# Minibinder design against the molecular chaperone HtpG

The target was the molecular chaperone HtpG from Arcobacteraceae.

Target sequence: MSNNHKFTNELKQLVTNLKNKAYSNSEVFLKELLQNANEAVMKLKKLKQEDKYKQELKDWEGMLEVYFDKADGSITIVDNGIGMNKEELFELTHTLATQKAKDFLSSNSNKASKLGLYSLFLVGVKANIISKKLAEDTAYKWTSDEDGFTLAPCINDEGSGTVIYIKLKDEFAKDFTNKEKLKEYILPFKDSLSTNLYISYHEGLDEKIEKIN

Starting binder sequence: MSERQRRVLSRFSYRRASRSRRALLAMFREELGVEPGSEEEGLALYRAAERYYRDGDAEELAAFL

Modelled complex:
Amino acid sequence: MSNNHKFTNELKQLVTNLKNKAYSNSEVFLKELLQNANEAVMKLKKLKQEDKYKQELKDWEGMLEVYFDKADGSITIVDNGIGMNKEELFELTHTLATQKAKDFLSSNSNKASKLGLYSLFLVGVKANIISKKLAEDTAYKWTSDEDGFTLAPCINDEGSGTVIYIKLKDEFAKDFTNKEKLKEYILPFKDSLSTNLYISYHEGLDEKIEKIN
Amino acid sequence: MSERQRRVLSRFSYRRASRSRRALLAMFREELGVEPGSEEEGLALYRAAERYYRDGDAEELAAFL
């Protein structure tokens, strides 16, 4: 039972192409990731209406957050939605992702579309995903590496949700660790997000948070 | 790292650690007896802890302990 998985041939080719080709719309990764995060929040919001979960979720409010760290050169997408268990995270990062890779590669396009999670490689060199599904005890961590990924249990002492950490390519770090640029990139689809959205960062030891919708 | 240190560190997740730098540093001071002498040193301790929680790399953190 290995936590290590190799990319399929299609995924490896996709990641290589995304890392090496210039795309005119690399910022689209924000739309793809935030819309998926919003869907995860909406799923949990619907479950909150059911008697089984009403008490557990009585103090829960849906949230989306874009956190950036200029010194680290990274951006992190956070939601407190329904989350994913191990099987769902594997389906997203391997099985579904391979089908999306096949479709994208067959189009031979210079414009990124319908890449889902792997759109993060338009701007990032590596990523981690931590997810915990509602009502489950175990969180899972997906970690990208050169030829594949790992998928293993990890500690999460908070509620359900998903955290996507992206280490940015040098040429994108300035744009995606800048509050005003992030607001500019999110503006075209901001109204499609039905969940409170925050941009956050640190100045030294102090947290800074701005709601942008 | 000692077994006690590992147990204390297991009370935090990367998500919680990344949300409040001051809370994480307070835990180091109160539970582990580690108090940085400056804000710069505090940020260095935070970065070492971040690598431990995010990447599983304890090398830098162990040097503080």

All structures and effects on binding described here were computed predictions, not measurements.

## Step 1: R47H/E50M

With R47H/E50M, the complex was predicted to form more readily than with the starting binder. In the binder's fourth helix, R47 had made a salt bridge with target D69, while E50 had held a negative charge near that same aspartate. H47 only grazed target D69 and A71, and M50 had no stable contact. Elsewhere, binder R19 and D55 gained salt bridges with target E158 and K126, respectively, and binder Y53 gained a backbone hydrogen bond to target K141. Relief of charge repulsion may have outweighed the lost bridge, though neither replacement was tested alone. Both were carried forward.

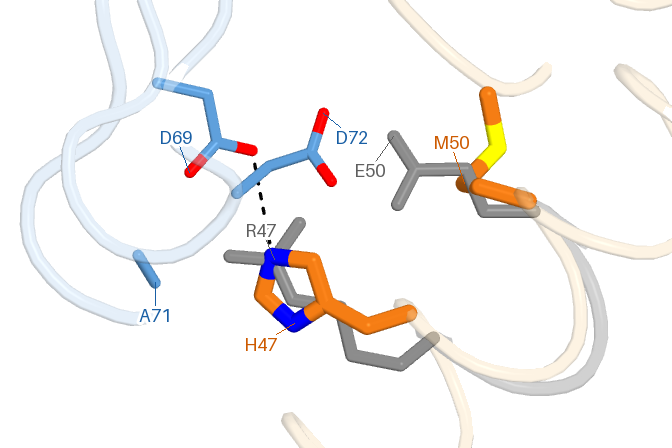
R47H/E50M, with the old side chains in gray, the new ones in orange and target D69, A71 and D72 in blue. These views use one predicted model apiece and draw its polar contacts as dashes; the description keeps to bonds found in a majority of the models.

## Step 2: S10W/L25W

In predicted binding, S10W/L25W was a large setback from the best design so far. Binder S10, in the first helix, had brushed target I155, and binder L25, in the third, had rested against target L205. The variant could not be placed reliably on the target. One or both tryptophans may have been too bulky, but there were no contacts to confirm this.

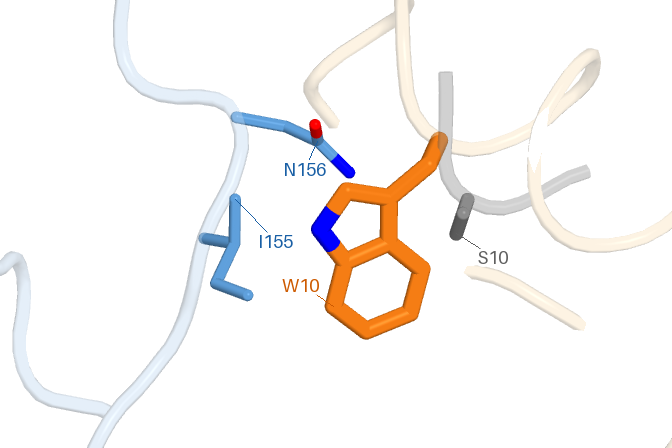
S10W beside target I155 and N156.

## Step 3: R19L

The R19L variant was predicted to bind worse than the best design so far. In the binder's second helix, R19 had formed a salt bridge with target E158, whereas leucine only skimmed target E65, H202 and E207. New contacts nearby, including binder Y14 against target V163, apparently did not make up for losing a long, positive side chain among acidic neighbors.

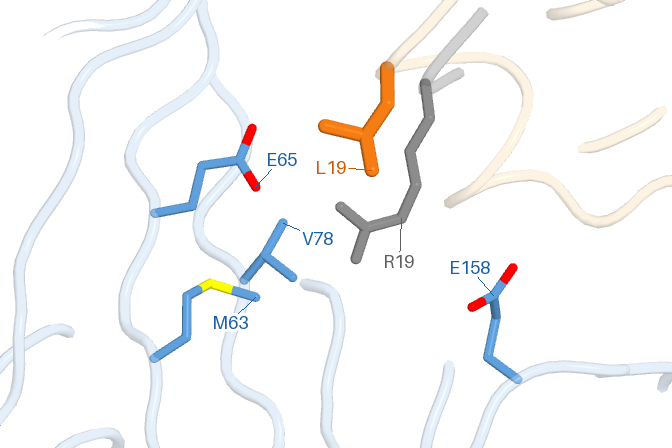
R19L with target M63, E65, V78 and E158.

## Step 4: R21M/E31N

R21M/E31N made for a worse predicted binder than the best design so far. Both positions lay in the third helix, where residue 31 had no lasting target contact before or after. M21 preserved the arginine's packing against target H202 and L205, but lost its salt bridge with target D69 and its hydrogen bond to the backbone of target G204. The contacts gained by binder R19 and Y53 in step 1 also disappeared, so the cost plausibly came from several lost polar interactions.

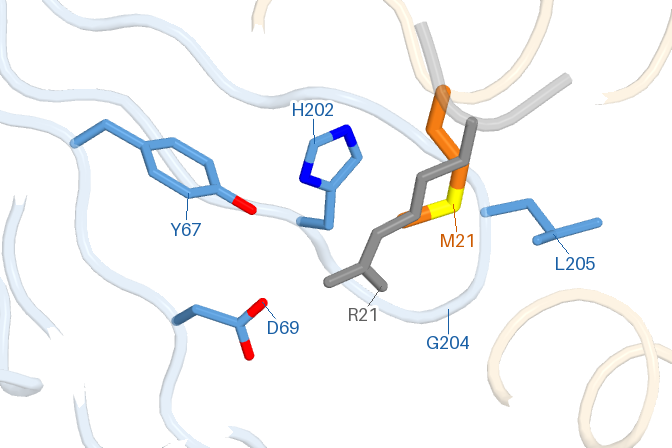
R21M among target D69, H202, G204 and L205.

## Step 5: D55P

With D55P, computed affinity fell far below that of the best design so far. Binder D55, at the end of the fourth helix, had paired with target K126, and the variant had no dependable binding position. Proline carries no charge and restricts the backbone, so it may have both removed the salt bridge and distorted the helix end.

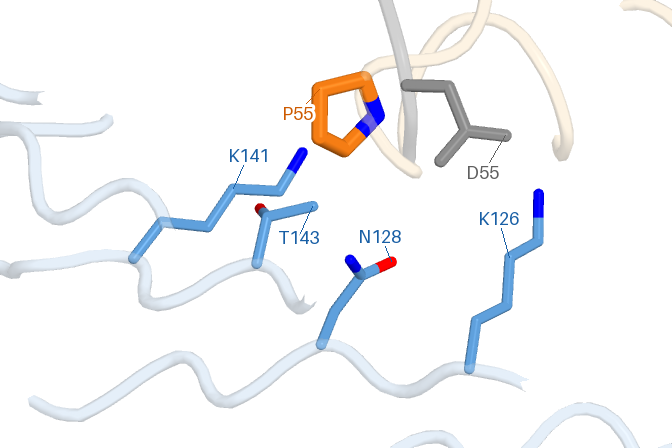
D55P, laid onto the earlier design's pose, near target K126, N128, K141 and T143.

## Step 6: R19Y/E39Q

The predicted verdict on R19Y/E39Q was greatly reduced binding relative to the best design so far. Binder position 19 exchanged its salt bridge with target E158 for packing against target E65, while position 39, in the fourth helix, stayed only marginally in touch with the target. Binder S13 lost its hydrogen bond to target D157. However, binder R16 picked up a bridge to target E158 and binder Y14 gained packing, so the contacts did not fully explain so large a drop.

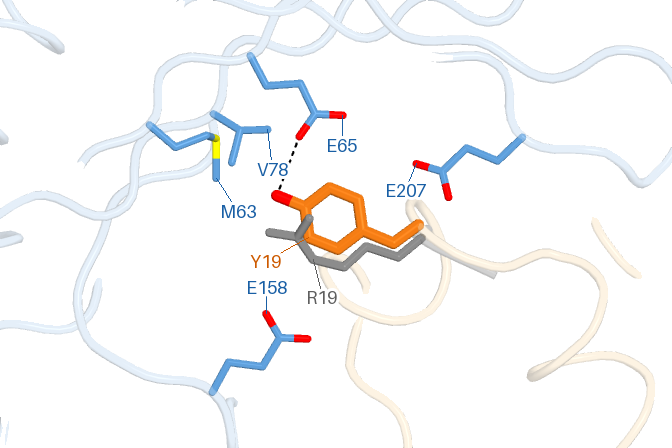
R19Y near target E65, E158 and E207.

## Step 7: S13N/L25H

After S13N/L25H, the complex was expected to form less readily than with the best design so far. Both binder positions kept their contacts: loop residue N13 hydrogen-bonded to target D157, and H25 lay against target L205. The losses were indirect, as binder L43 stopped packing against target G204 and L205, and binder Y53 lost its bond to target K141. A polar histidine may have suited this leucine-rich patch poorly, but its effect could not be separated from that of S13N.

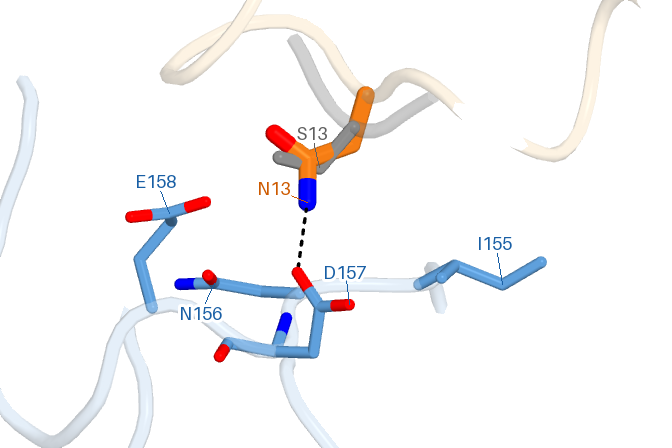
S13N beside target I155, N156, D157 and E158.

## Step 8: Y14R/L25F

For modelled binding, Y14R/L25F was a major loss against the best design so far. Binder Y14, in the second helix, had packed against target I130, and binder L25 against target L205. No trustworthy arrangement emerged for the variant. A charge on a hydrophobic surface, a larger ring at position 25, or both could have been responsible.

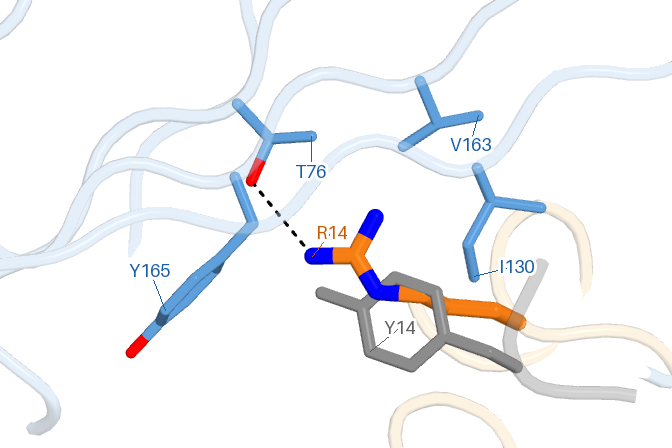
Y14R with target T76, I130, V163 and Y165.

## Step 9: V8F/R21Y

The V8F/R21Y variant was predicted to bind far worse than the best design so far. Binder V8, in the first helix, had made no persistent contact, whereas R21 had engaged target D69, H202, G204 and L205. The variant's placement was uncertain. A rigid, neutral ring may have been a poor substitute for the flexible arginine, although V8F could also have contributed.

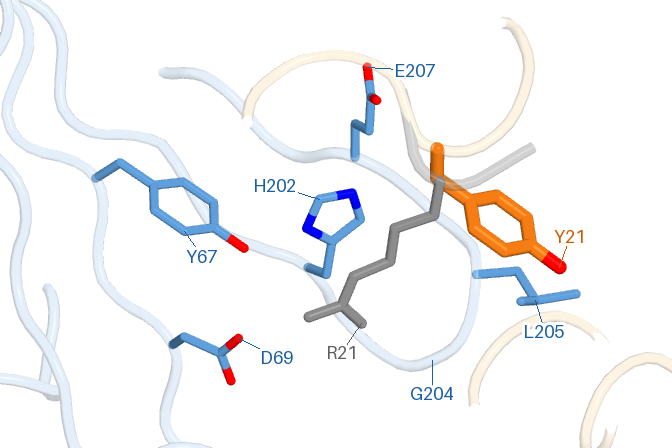
R21Y among target Y67, D69, H202, G204 and L205.

## Step 10: R15L/R19N

R15L/R19N gave a weaker predicted binder than the best design so far. In the second helix, position 15 went from packing against target E158 and V163 to packing against V78 and V163. N19 lost the salt bridge with target E158 and made only glancing contacts. Binder S13 and Y14 also let go of target D157 and I130, respectively. Removing two positive charges probably made this helix a poorer match for the target's acidic loop.

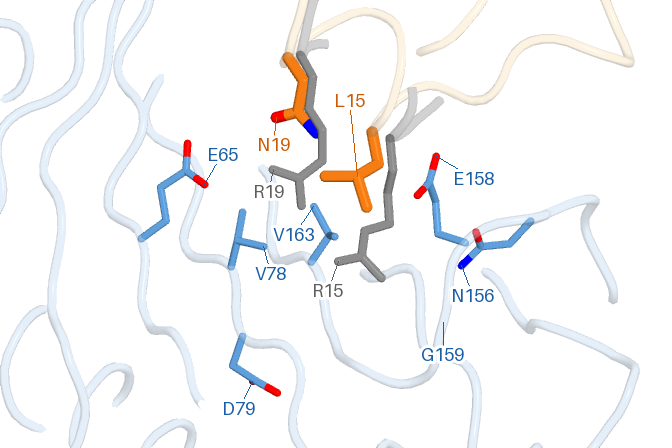
R15L/R19N near target E65, V78, E158 and V163.

## Step 11: R15E/R51V

With R15E/R51V, predicted affinity dropped sharply from that of the best design so far. Binder R15 had lain against target E158 and V163, while R51, in the fourth helix, had no regular partner on the target. The variant lacked a reliable bound structure. Repulsion between binder E15 and target E158 was a plausible cause, though not an isolated one.

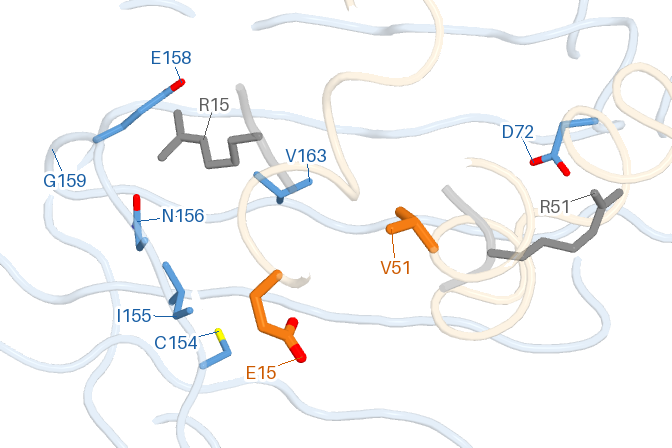
R15E/R51V, laid onto the earlier design's pose, with target D72, N156, E158 and V163.

## Step 12: S18L

The computed verdict on S18L was greatly improved binding over the best design so far. In the binder's second helix, S18 had scarcely reached target H202, but leucine packed against Y67 and T76 on the target's strands. Binder Y14 added packing against target V163, and binder S13 moved its hydrogen bond from target D157 to E158. The larger, nonpolar side chain probably covered a surface that serine had left unfilled. This single replacement was carried forward alongside R47H/E50M.

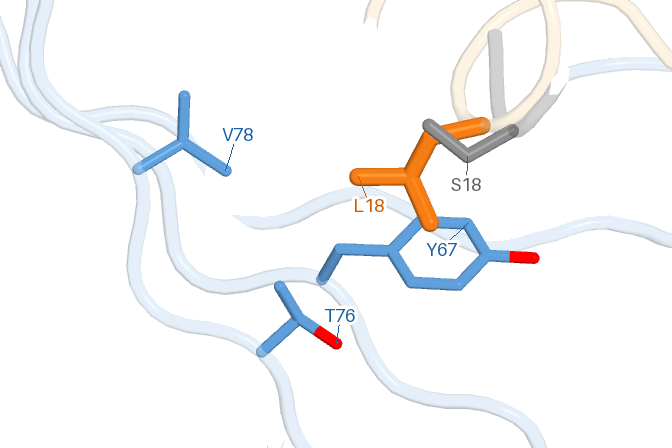
S18L with target Y67, T76 and V78.

## Step 13: L18V/R21A

With L18V/R21A, the complex was predicted to form far less readily than with the best design so far. Binder V18 still reached target Y67 but no longer T76. Binder A21 retained packing against target H202 but lost the contacts with D69, G204 and L205, and binder Y14 came away from target I130. Shortening both side chains likely left the interface underfilled, with each one's share unknown.

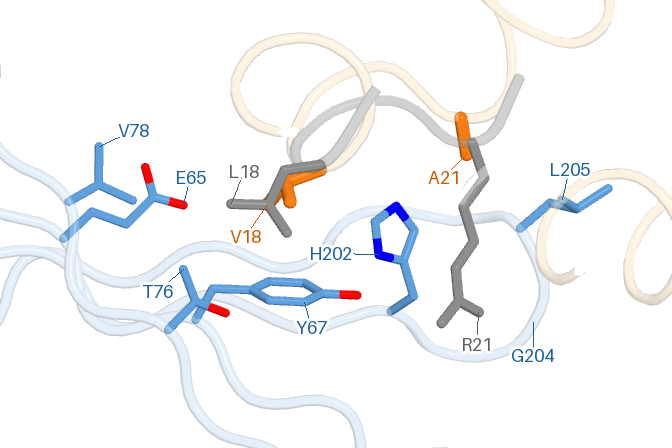
L18V/R21A among target Y67, T76, H202 and L205.

## Step 14: R54W

In predicted binding, R54W was a move backward from the best design so far. In the binder's fourth helix, tryptophan kept the backbone hydrogen bonds to target N128 and K141 and extended the packing from target Y165 to N128, I130 and V163. It gave up the salt bridge with target D72, and binder L18 lost contact with target T76. The bulky ring may have gained its own packing at the expense of the fit elsewhere.

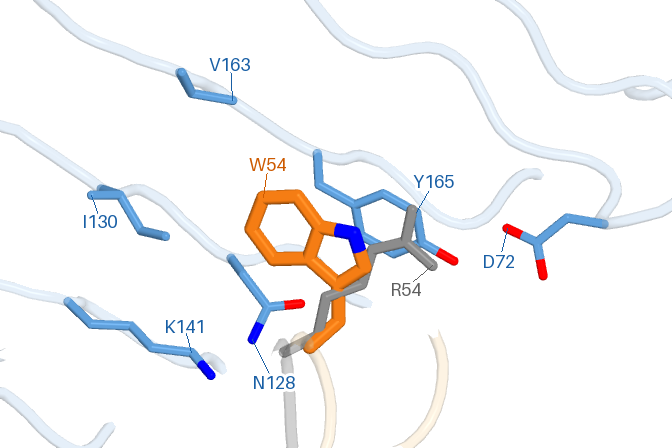
R54W near target D72, N128, I130, K141 and Y165.

## Step 15: R21K/Y53F

The R21K/Y53F variant was predicted to bind about as well as the best design so far. Binder K21 still packed against target H202 and L205 and made a backbone hydrogen bond to H202, but lacked the bonds to target D69 and G204. F53, in the fourth helix, kept the backbone bond to target K141. Binder R15, H47 and D55 gained contacts, while L43 and R54 lost some. The salt bridge from position 21 thus seemed dispensable in this setting, but the pair was not carried forward.

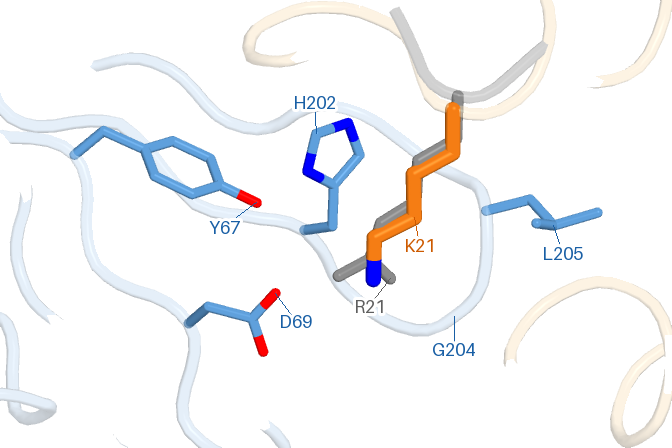
R21K among target D69, H202, G204 and L205.

## Step 16: S13K/R22W

S13K/R22W made for a much poorer predicted binder than the best design so far. Binder K13 stayed against target E158 but lost the serine's hydrogen bond to it. In the third helix, W22 kept the packing against target L205, while the salt bridge with target D206 became a hydrogen bond. Weaker polar pairing may have mattered, but binder R15 gained a bridge to target E158, and the contacts left the size of the loss unexplained.

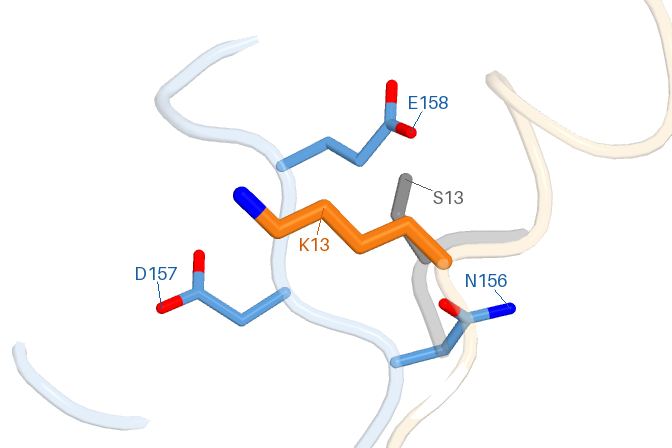
S13K beside target N156, D157 and E158.

## Step 17: Y53L/G56D

With Y53L/G56D, predicted affinity climbed above that of the best design so far. Binder L53 kept the backbone hydrogen bond to target K141. In the loop after the fourth helix, G56 had made no steady contact, whereas D56 formed a salt bridge with that same lysine. Binder R54 lost its bridge with target D72 but gained a hydrogen bond to target Y165, and binder D55 gained one to target N128. The new charge pair was a plausible contributor, although neither replacement was tested alone. Both were kept.

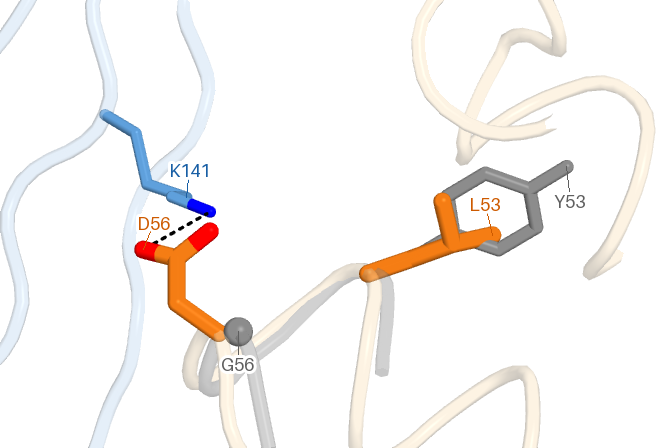
Y53L/G56D beside target K141.

## Final design

The best design overall carried S18L/R47H/E50M/Y53L/G56D. It was predicted to bind far better than the start, and its interface was modelled with confidence.

Final binder sequence: MSERQRRVLSRFSYRRALRSRRALLAMFREELGVEPGSEEEGLALYHAAMRYLRDDDAEELAAFL

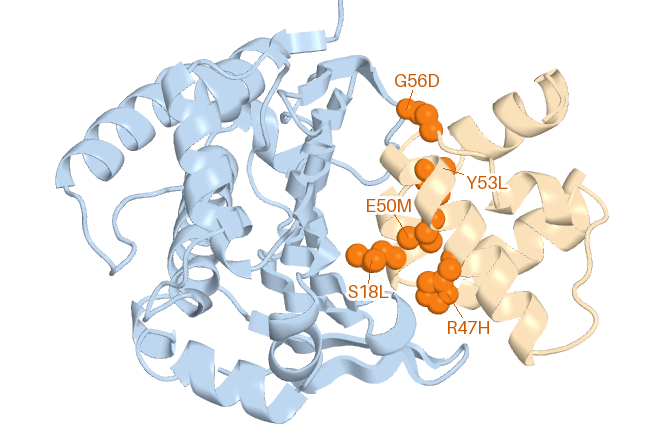
The final complex, with the target in pale blue, the binder in pale orange and side chains that differ from the start as orange spheres.

## What the target wanted from a binder

The predictions favored nonpolar packing on the target's strands, most clearly from leucine at binder position 18 against target Y67 and T76, with binder Y14 against target I130 and V163. Binder L25 and L43 covered the target loop at G204 and L205.

Around this packing, they favored complementary charges. On the binder, that meant arginines at 15 and 19 near the acidic surface around target E158, arginine or possibly lysine at 21, and arginine at 22 opposite target D206. Aspartates at 55 and 56 faced target K126 and K141. Arginine was preferred to tryptophan at 54, and serine at 13 supplied a hydrogen bond to the target's acidic loop. Position 53 bonded through its backbone and appeared to tolerate different hydrophobic side chains.

The predictions argued directly against leucine at 19, tryptophan at 54 and proline at 55. Paired replacements also suggested, less certainly, avoiding acidic residues at 15 or 50, arginine at 14, a shorter side chain at 18, uncharged residues at 21 or 22, and aromatic rings at 25.